# Notebook: a nanobody against the 30 kDa subunit domain of an archaeal NADH:ubiquinone oxidoreductase

The target is the NADH:ubiquinone oxidoreductase 30 kDa subunit domain-containing protein from a Thermoproteota archaeon.

Target sequence: MSQDLEKRLKEILPYAEIYKIYKNKYYAKIPKDKWLESAKKLKDAGFVLLSAVTAVDRLNSIEVMFICRRLEANGLVIVGTLIDRNDPRILSLVPIWEGAHFHERETFDLMGVYFEGNPDLRRILLPDHWVGHPLRKDYKW

Starting nanobody, numbered sequentially along the chain: QVQLVESGGGLVQVGGSLRLSCVVSGSDVDLLMLGWYRQAPGKRREMVADILSSGRAFYAGSVKGRFTISRDNAKKTSYLQMNNVKPEDTGVYYCRLLSYRIYWGQGTQVTVSS

Computed backbone of the complex, before any changes:
């Protein structure tokens, strides 16, 4: 059962490092440039339910994750990648899951991760970059 | 390999209309989200509109009700219909494609004259 899901994940995401957390729960570590592609591949393979987009501070980097699941109720996949704390940007998942905009806005507010292409972040995208977000190195707000 | 070419810019009178087009060239690119951005002289670049492959559109508050974004997936083209234009709509309009990375066009000038 869990071996079947792991095998499928390796087929869907051949570039990922797949880790079993426990029965029917896996972590897929991916390169940053595969973020949106991985989401598309998983959704096309039946992982149609987005549970969360979130981030964790890893001191030297920020880990950004999305969590999705199949309608069968069996199988949850956490997809994670590392981004630069000094340039904390990643593509928005809104093109794949429209509901991602809410998760991404909350993650931006809490962790300063900027999701490129998220319509709710439009104002912040266009500041002159030297004014903006608390995680920028020159920000003192 | 992927190129975005804007057209349809030019001079338009206040209250008038203008239609911008953006053609995406290149093989096998997923057109996940197409959009239009603009930059006025002395101002920052700002989002104008985005449209998903589903047809769902998003607009900046300053253009809502006056501008309409649409797409023709067969022609790999997005359109920005600009109605009831105002002087503050003057600027360079850039097509943007969000696929598995971001692509930008070279821009087309729109000038609203009184």
């Amino acid at each position: 059962m869990s071996q079947d899901l792991e095998k499928r994940l390796k087929e869907i995401l051949p570039y990922a490092e797949i880790y079993k957390i426990y029965k029917n729960k896996y972590y897929a570590k991916i390169p940053k440039d595969k973020w949106l592609e991985s989401a598309k591949k998983l959704k096309d393979a039946g992982f149609v339910l987005l549970s969360a987009v979130t981030a964790v501070d890893r001191l030297n980097s920020i880990e950004v994750m999305f969590i999705c699941r199949r309608l069968e109720a069996n199988g949850l996949v956490i997809v994670g990648t590392l981004i630069d704390r000094n340039d904390p940007r990643i593509l928005s998942l809104v093109p794949i899951w429209e509901g991602a905009h809410f998760h991404e806005r909350e993650t931006f507010d809490l962790m300063g991760v900027y999701f490129e292409g998220n319509p709710d972040l439009r104002r912040i995208l266009l500041p002159d970059h030297w004014v903006g977000h608390p995680l920028r190195k020159d920000y003192k707000w | 390999q992927v190129q975005l070419v804007e057209s349809g810019g030019g001079l338009v009178q206040v209250g008038g209309s203008l239609r911008l087009s953006c053609v995406v060239s290149g093989s096998d690119v997923d057109l996940l989200m197409l959009g239009w951005y603009r930059q006025a002289p002395g101002k920052r670049r700002e989002m104008v509109a985005d449209i998903l492959s589903s047809g769902r559109a998003f607009y900046a508050g300053s253009v809502k009700g006056r501008f309409t974004i649409s797409r023709d997936n067969a022609k790999k083209t997005s359109y920005l219909q600009m109605n009831n234009v105002k002087p503050e709509d003057t600027g360079v309009y850039y097509c943007r494609l969000l696929s598995y990375r971001i692509y930008w066009g070279q821009g087309t000038q729109v000038t609203v004259s009184s």

Structures and outcomes alike were computed, not measured: binding was judged from predicted models of the complex and how confident those models were.

## Round 1: L98K, Y100F

Both changes fell in CDR3 of the starting nanobody. Leu98 made only light contact with the target's Leu36, Pro95, Glu116 and Gly117. Tyr100 lay against the target helix at Leu36, Glu37 and Lys40. L98K put a long, charged side chain at the first position, and Y100F removed the tyrosine's hydroxyl at the second.

Together, L98K and Y100F were predicted to compromise affinity for the target severely, and the starting design was kept. The model no longer placed the binder reliably, so the new contacts of Lys98 and Phe100 could not be read. A charged lysine probably suited the nonpolar neighbors Leu36 and Pro95 poorly, but the pair was not separated.

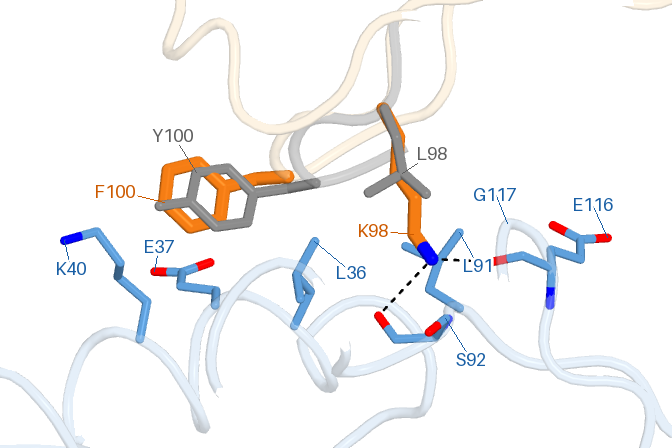
Close-up of L98K and Y100F, with the old side chains in gray, the new ones in orange and target residues including Leu36, Lys40 and Gly117 in blue. Dashes in these pictures mark polar contacts in a single prediction; the discussion ignores those that don't recur across predictions.

## Round 2: L32M, L52Y, L98F

Three leucines of the starting design were changed, one in each CDR. In CDR1, Leu32 touched the target's Leu36 and Pro95. In CDR2, Leu52 touched Val94 and Glu98. In CDR3, Leu98 had the same light contacts as before. L32M brought in a flexible nonpolar chain, while L52Y and L98F brought in aromatic rings.

Under L32M, L52Y and L98F, binding to the target was predicted to be better, and all three were carried forward. Met32 now reached Lys40 and Ile96 as well as Leu36 and Pro95. Tyr52 added Pro95 to its contacts, and its side chain hydrogen-bonded to the backbone of Val94. Phe98 sat against Leu91, Ser92, Val94, Pro95 and Gly117. The binder also shifted on the target: Tyr37 gained Pro119, Arg96 gained a hydrogen bond to the backbone of Gly117, and Phe58 lost Pro119. The larger nonpolar surface of Phe98 probably helped, though the three changes arrived together.

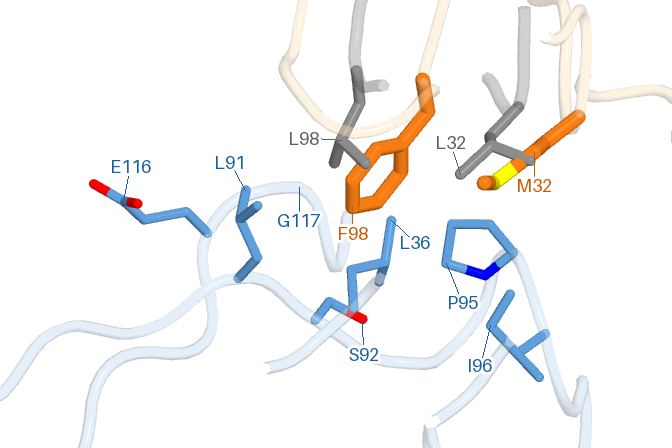
Close-up of L32M and L98F with target residues including Leu36, Leu91, Pro95 and Ile96.

## Round 3: D50E, Y100W

On the best design so far, D50E lengthened an acidic side chain in CDR2 that had only grazed the target's Pro119. Y100W replaced the CDR3 tyrosine, still resting on Leu36, Glu37 and Lys40, with a bulkier aromatic.

Looking at D50E and Y100W, the predicted binding verdict was strongly unfavorable, and neither was kept. The modelled complex became too uncertain to assign contacts to Glu50 or Trp100. Tryptophan's extra bulk may have been hard to fit against the helix, but D50E could also have contributed.

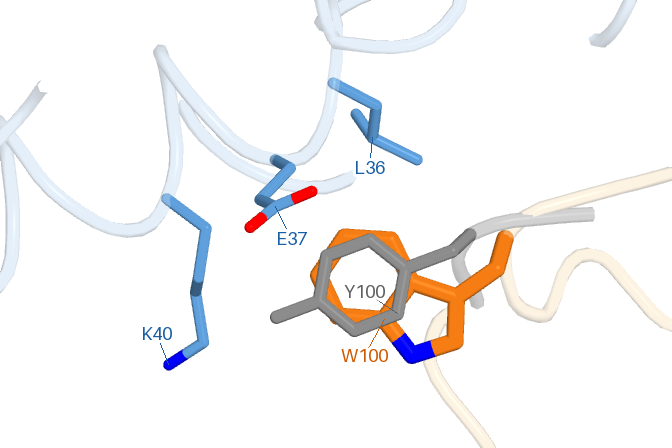
Close-up of Y100W with the target's Leu36, Glu37 and Lys40.

## Round 4: Y52L, F98L

This round returned two positions to leucine while leaving Met32 in place. Tyr52 had been touching the target's Val94, Pro95 and Glu98 and hydrogen-bonding to the backbone of Val94. Phe98 had been resting on Leu91, Ser92, Val94, Pro95 and Gly117.

The Y52L and F98L pair was predicted to compromise affinity for the target, and the best design so far stood. Leu52 kept Val94 and Glu98 but lost Pro95 and the hydrogen bond. Leu98 fell back to slight contacts with Leu36, Pro95, Glu116 and Gly117. Tyr37 and Arg96 lost their round 2 contacts, while Phe58 regained Pro119. The smaller leucines probably covered less of the target. With Met32 still present, the result also suggests that the round 2 gain did not come from L32M alone.

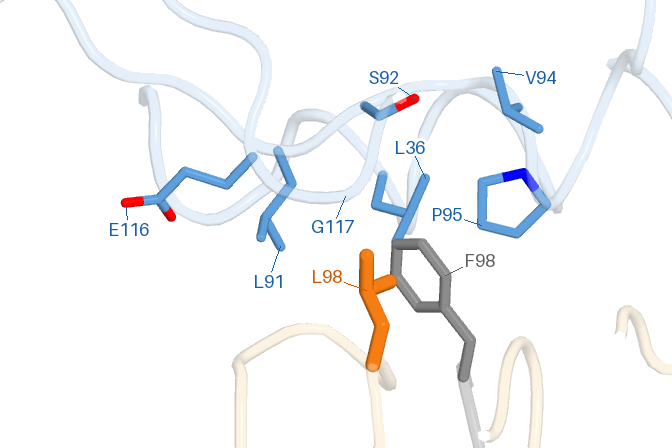
Close-up of F98L with target residues including Leu36, Leu91, Val94 and Pro95.

## Round 5: D50I, Y52V, F98L

F98L was tried again, now with two CDR2 changes. Asp50 still only grazed the target's Pro119, and D50I exchanged its charge for a nonpolar branched chain. Y52V cut down the tyrosine that contacted Val94, Pro95 and Glu98. F98L again shortened the side chain set against Leu91, Ser92, Val94, Pro95 and Gly117.

Under D50I, Y52V and F98L, binding to the target was predicted to be far worse, and the best design so far was unchanged. Ile50 did settle on Pro119, and Met33, Ser54 and Phe58 picked up contacts with Gly117, Glu98 and Pro119 respectively. Against that, Val52 kept only Glu98, Leu98 kept only Leu36 and Leu91, and the contacts of Tyr37 and Arg96 were lost. The likely cost was the nonpolar contact given up at positions 52 and 98, though the shares cannot be divided.

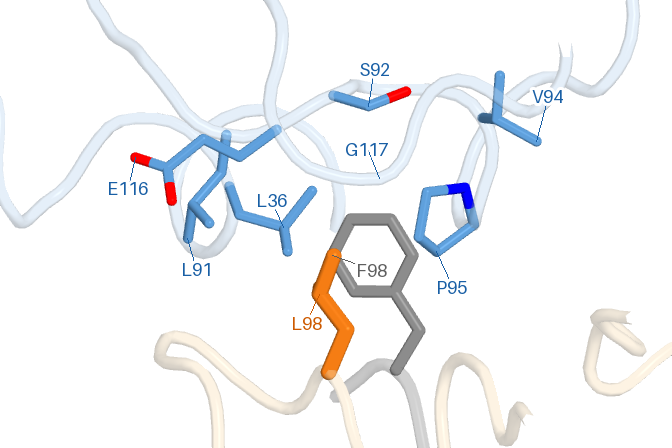
Close-up of F98L with target residues including Leu36, Leu91, Val94 and Gly117.

## Round 6: M32Y, Y52L, Y100L

One change fell in each CDR. Met32 touched the target's Leu36, Lys40, Pro95 and Ile96, and M32Y made it aromatic. Y52L again removed the ring and hydrogen bond near Val94. Y100L replaced the tyrosine on Leu36, Glu37 and Lys40 with a smaller, wholly nonpolar chain.

Looking at M32Y, Y52L and Y100L, the predicted binding verdict was strongly unfavorable, and none was carried forward. The binder's placement was too uncertain to say what the new side chains touched. The contacts therefore do not show which change did the harm.

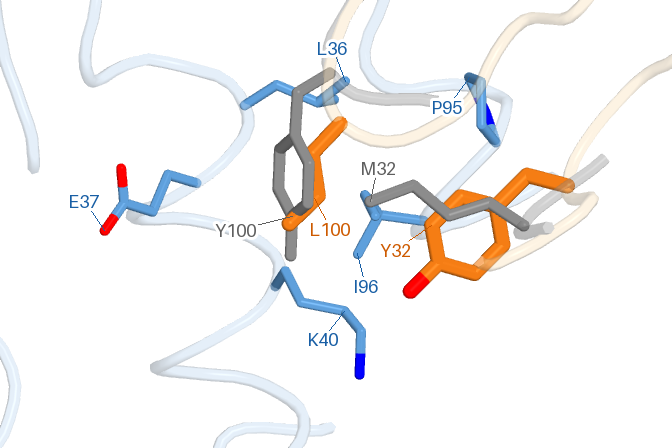
Close-up of M32Y and Y100L with target residues including Leu36, Lys40, Pro95 and Ile96.

## Round 7: S99N, Y100L

Y100L returned, this time beside a neighboring CDR3 change. Ser99 had only a faint contact with the target's Leu36, and S99N gave it a larger polar side chain. Tyr100 still lay on Leu36, Glu37 and Lys40.

The S99N and Y100L pair was predicted to boost affinity for the target, and both were carried forward. Asn99 lightly touched Leu36 and Pro95. Leu100 kept Leu36 and Lys40 but not Glu37. Elsewhere, Asp30 formed a salt bridge with Lys40, and Met33 reached Val94. The new pairing of opposite charges may have contributed. Since Y100L had failed in other company, its value seems to depend on its partners.

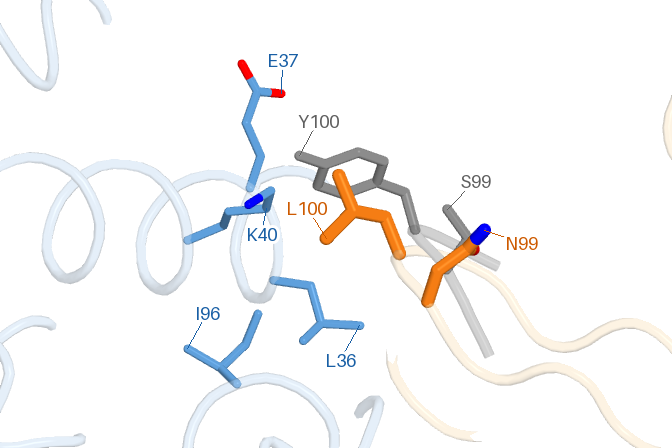
Close-up of S99N and Y100L with the target's Leu36, Glu37, Lys40 and Ile96.

## Round 8: M32L, Y52F, F98L

The best design so far now carried Asn99 and Leu100. In it, Met32 touched the target's Lys40, Pro95 and Ile96, Tyr52 touched Val94 and Glu98, and Phe98 touched Leu36, Leu91, Ser92, Val94, Pro95 and Gly117. M32L and F98L restored the starting leucines, and Y52F removed only a hydroxyl.

Under M32L, Y52F and F98L, binding to the target was predicted to be far worse, and the best design so far stayed. No dependable arrangement emerged from which to read new contacts. Loss of the phenylalanine ring at position 98 is a plausible cause, but not an isolated one.

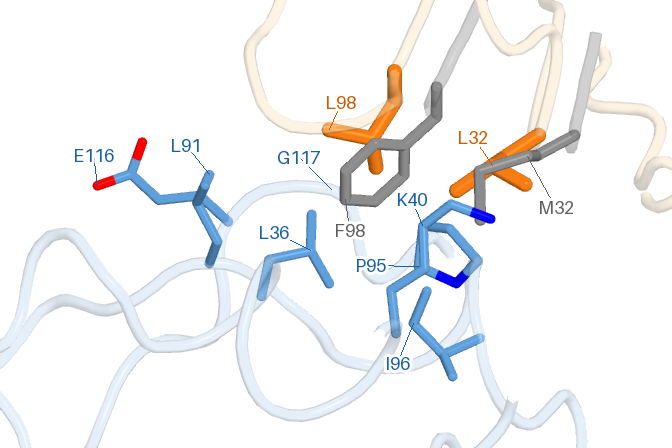
Close-up of M32L and F98L with target residues including Leu36, Lys40, Leu91 and Pro95.

## Round 9: L100D

This was a single change in CDR3. Leu100 rested on the target's Leu36 and Lys40, and L100D replaced it with a short, negatively charged side chain.

Looking at L100D, the predicted binding verdict was strongly unfavorable, and Leu100 was kept. Asp100 made only weak contact with Leu36 and Leu91, and the salt bridge between Asp30 and Lys40 disappeared. A charged aspartate probably could not replace leucine's nonpolar contact with Leu36, even with the positive Lys40 nearby.

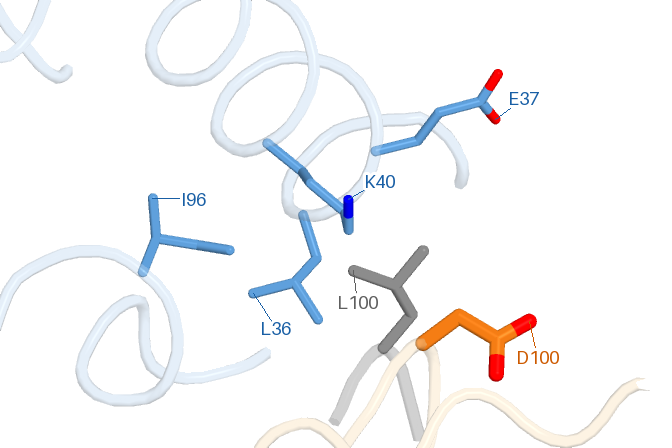
Close-up of L100D with the target's Leu36, Glu37, Lys40 and Ile96.

## Round 10: M32Y, F98L

M32Y changed the CDR1 methionine touching the target's Lys40, Pro95 and Ile96 to a tyrosine. F98L shortened the CDR3 phenylalanine set among Leu36, Leu91, Ser92, Val94, Pro95 and Gly117.

The M32Y and F98L pair was predicted to compromise affinity for the target severely, and neither was kept. The new contacts could not be determined with any confidence. Leucine's smaller nonpolar surface may again have been a weakness at 98, but M32Y was changed alongside it.

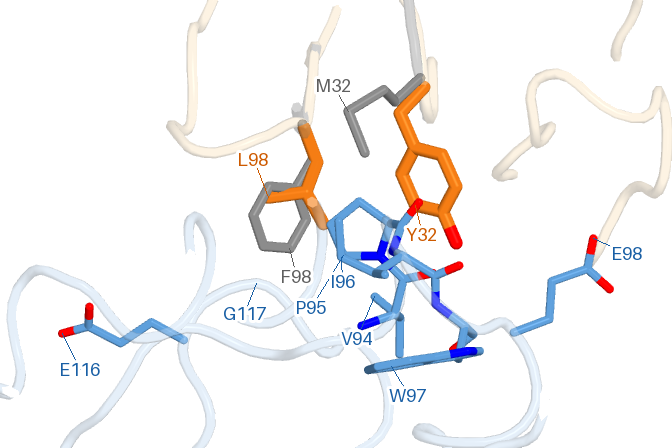
Close-up of M32Y and F98L, laid onto the earlier design's pose, with target residues including Val94, Pro95, Ile96 and Gly117.

## Round 11: F98S

Here position 98 was changed alone. F98S replaced the ring touching the target's Leu36, Leu91, Ser92, Val94, Pro95 and Gly117 with a small, polar side chain.

Under F98S, binding to the target was predicted to be far worse, and Phe98 stayed. The binder could no longer be placed convincingly, so contacts for Ser98 were unavailable. With nothing else altered, the loss belongs to this change; serine probably offered too little nonpolar surface for the leucines, valine and proline there.

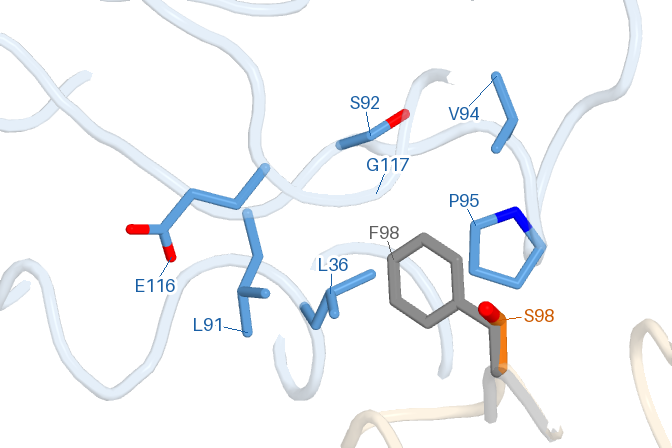
Close-up of F98S, laid onto the earlier design's pose, with target residues including Leu36, Leu91, Val94 and Pro95.

## Round 12: Y52K, N99H

In CDR2, Y52K replaced the tyrosine touching the target's Val94 and Glu98 with a positively charged chain. In CDR3, N99H changed an asparagine that lightly met Leu36 and Pro95.

Looking at Y52K and N99H, the predicted binding verdict was strongly unfavorable, and the best design so far remained. A lysine near Glu98 might have seemed attractive on charge alone, yet the predicted complex was too unsettled to show such a pairing. The contacts do not explain the loss or divide it between the two changes.

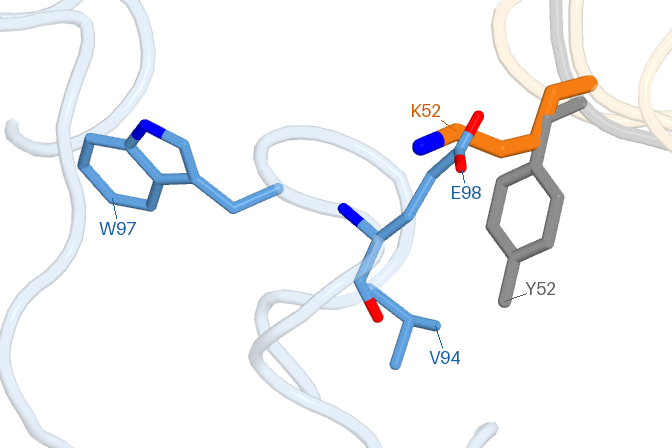
Close-up of Y52K, laid onto the earlier design's pose, with the target's Val94, Trp97 and Glu98.

## Round 13: F58R

Phe58, in CDR2, had no steady contact with the target in the best design so far. F58R replaced its nonpolar ring with a long, positively charged side chain.

The F58R mutation was predicted to boost affinity for the target, and Arg58 was carried forward. It lay against His101, with a hydrogen bond to that residue, and formed a salt bridge with Asp120. This single change probably helped by pairing opposite charges where the phenylalanine had contributed little.

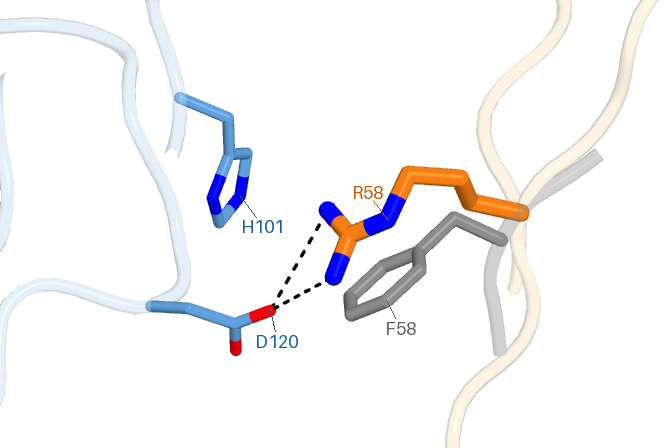
Close-up of F58R with the target's His101 and Asp120.

## Round 14: F98W, L100S

Both changes were in CDR3. F98W enlarged the aromatic side chain touching the target's Leu36, Leu91, Ser92, Val94, Pro95 and Gly117. L100S put a small polar side chain where leucine met Leu36, Glu37 and Lys40.

Under F98W and L100S, binding to the target was predicted to be far worse, and neither was carried forward. No new contacts could be trusted. Serine probably gave up useful nonpolar contact at position 100, while tryptophan's own effect remained hidden.

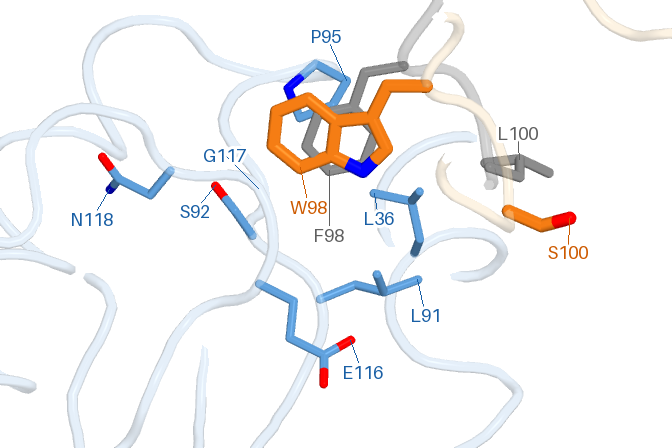
Close-up of F98W and L100S with target residues including Leu36, Leu91, Pro95 and Gly117.

## Round 15: Y52H, F98M

Y52H replaced the CDR2 tyrosine, now touching only the target's Glu98, with a smaller, more polar ring. F98M replaced the phenylalanine among Leu36, Leu91, Ser92, Val94, Pro95 and Gly117 with a flexible nonpolar chain.

Looking at Y52H and F98M, the predicted binding verdict was strongly unfavorable, and the best design so far stood. The contacts of His52 and Met98 could not be resolved. Methionine is nonpolar but lacks phenylalanine's ring, which may have mattered, though Y52H clouds the comparison.

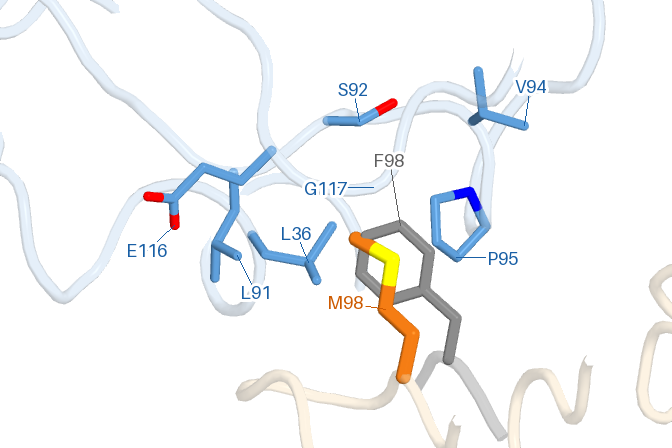
Close-up of F98M with target residues including Leu36, Leu91, Val94 and Pro95.

## The final design

The overall best was the round 13 design, carrying L32M, L52Y, F58R, L98F, S99N and Y100L. It was predicted to bind far better than the starting nanobody, with moderate confidence in its modelled interface.

Final nanobody sequence: QVQLVESGGGLVQVGGSLRLSCVVSGSDVDLMMLGWYRQAPGKRREMVADIYSSGRARYAGSVKGRFTISRDNAKKTSYLQMNNVKPEDTGVYYCRLFNLRIYWGQGTQVTVSS

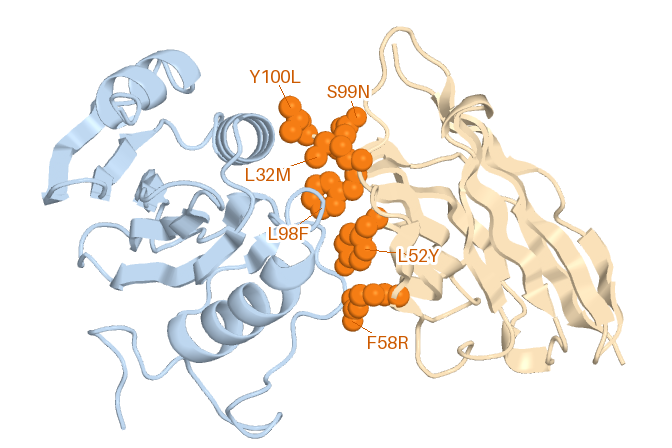
The whole final complex, with the target in pale blue, the binder in pale orange and the side chains that differ from the start as orange spheres.

## What this target wants from a binder

The predictions favor a nonpolar CDR3 center with charged contacts around it. Position 98 is the clearest case: phenylalanine spans the target's Leu36, Leu91, Val94 and Pro95, and serine alone caused a large predicted loss. Leucine, methionine, lysine and tryptophan also appeared only in losing combinations, so their separate effects are less certain.

At position 100, leucine suits Leu36 and Lys40 in the final setting, and aspartate alone was strongly disfavored. Leucine's gain came together with Asn99, so that credit is shared. Methionine at 32 and tyrosine at 52 are reasonable choices to keep, but their replacements were never tested alone.

Around this center, the predictions favor charges that match the target's own: Arg58 toward Asp120, with His101 beside it, Arg56 toward Glu98, and Asp30 toward Lys40. Only Arg58 was tested by a change at its own position. The main things to avoid are small polar or charged side chains in the nonpolar center, and the assumption that a nearby opposite charge will rescue them.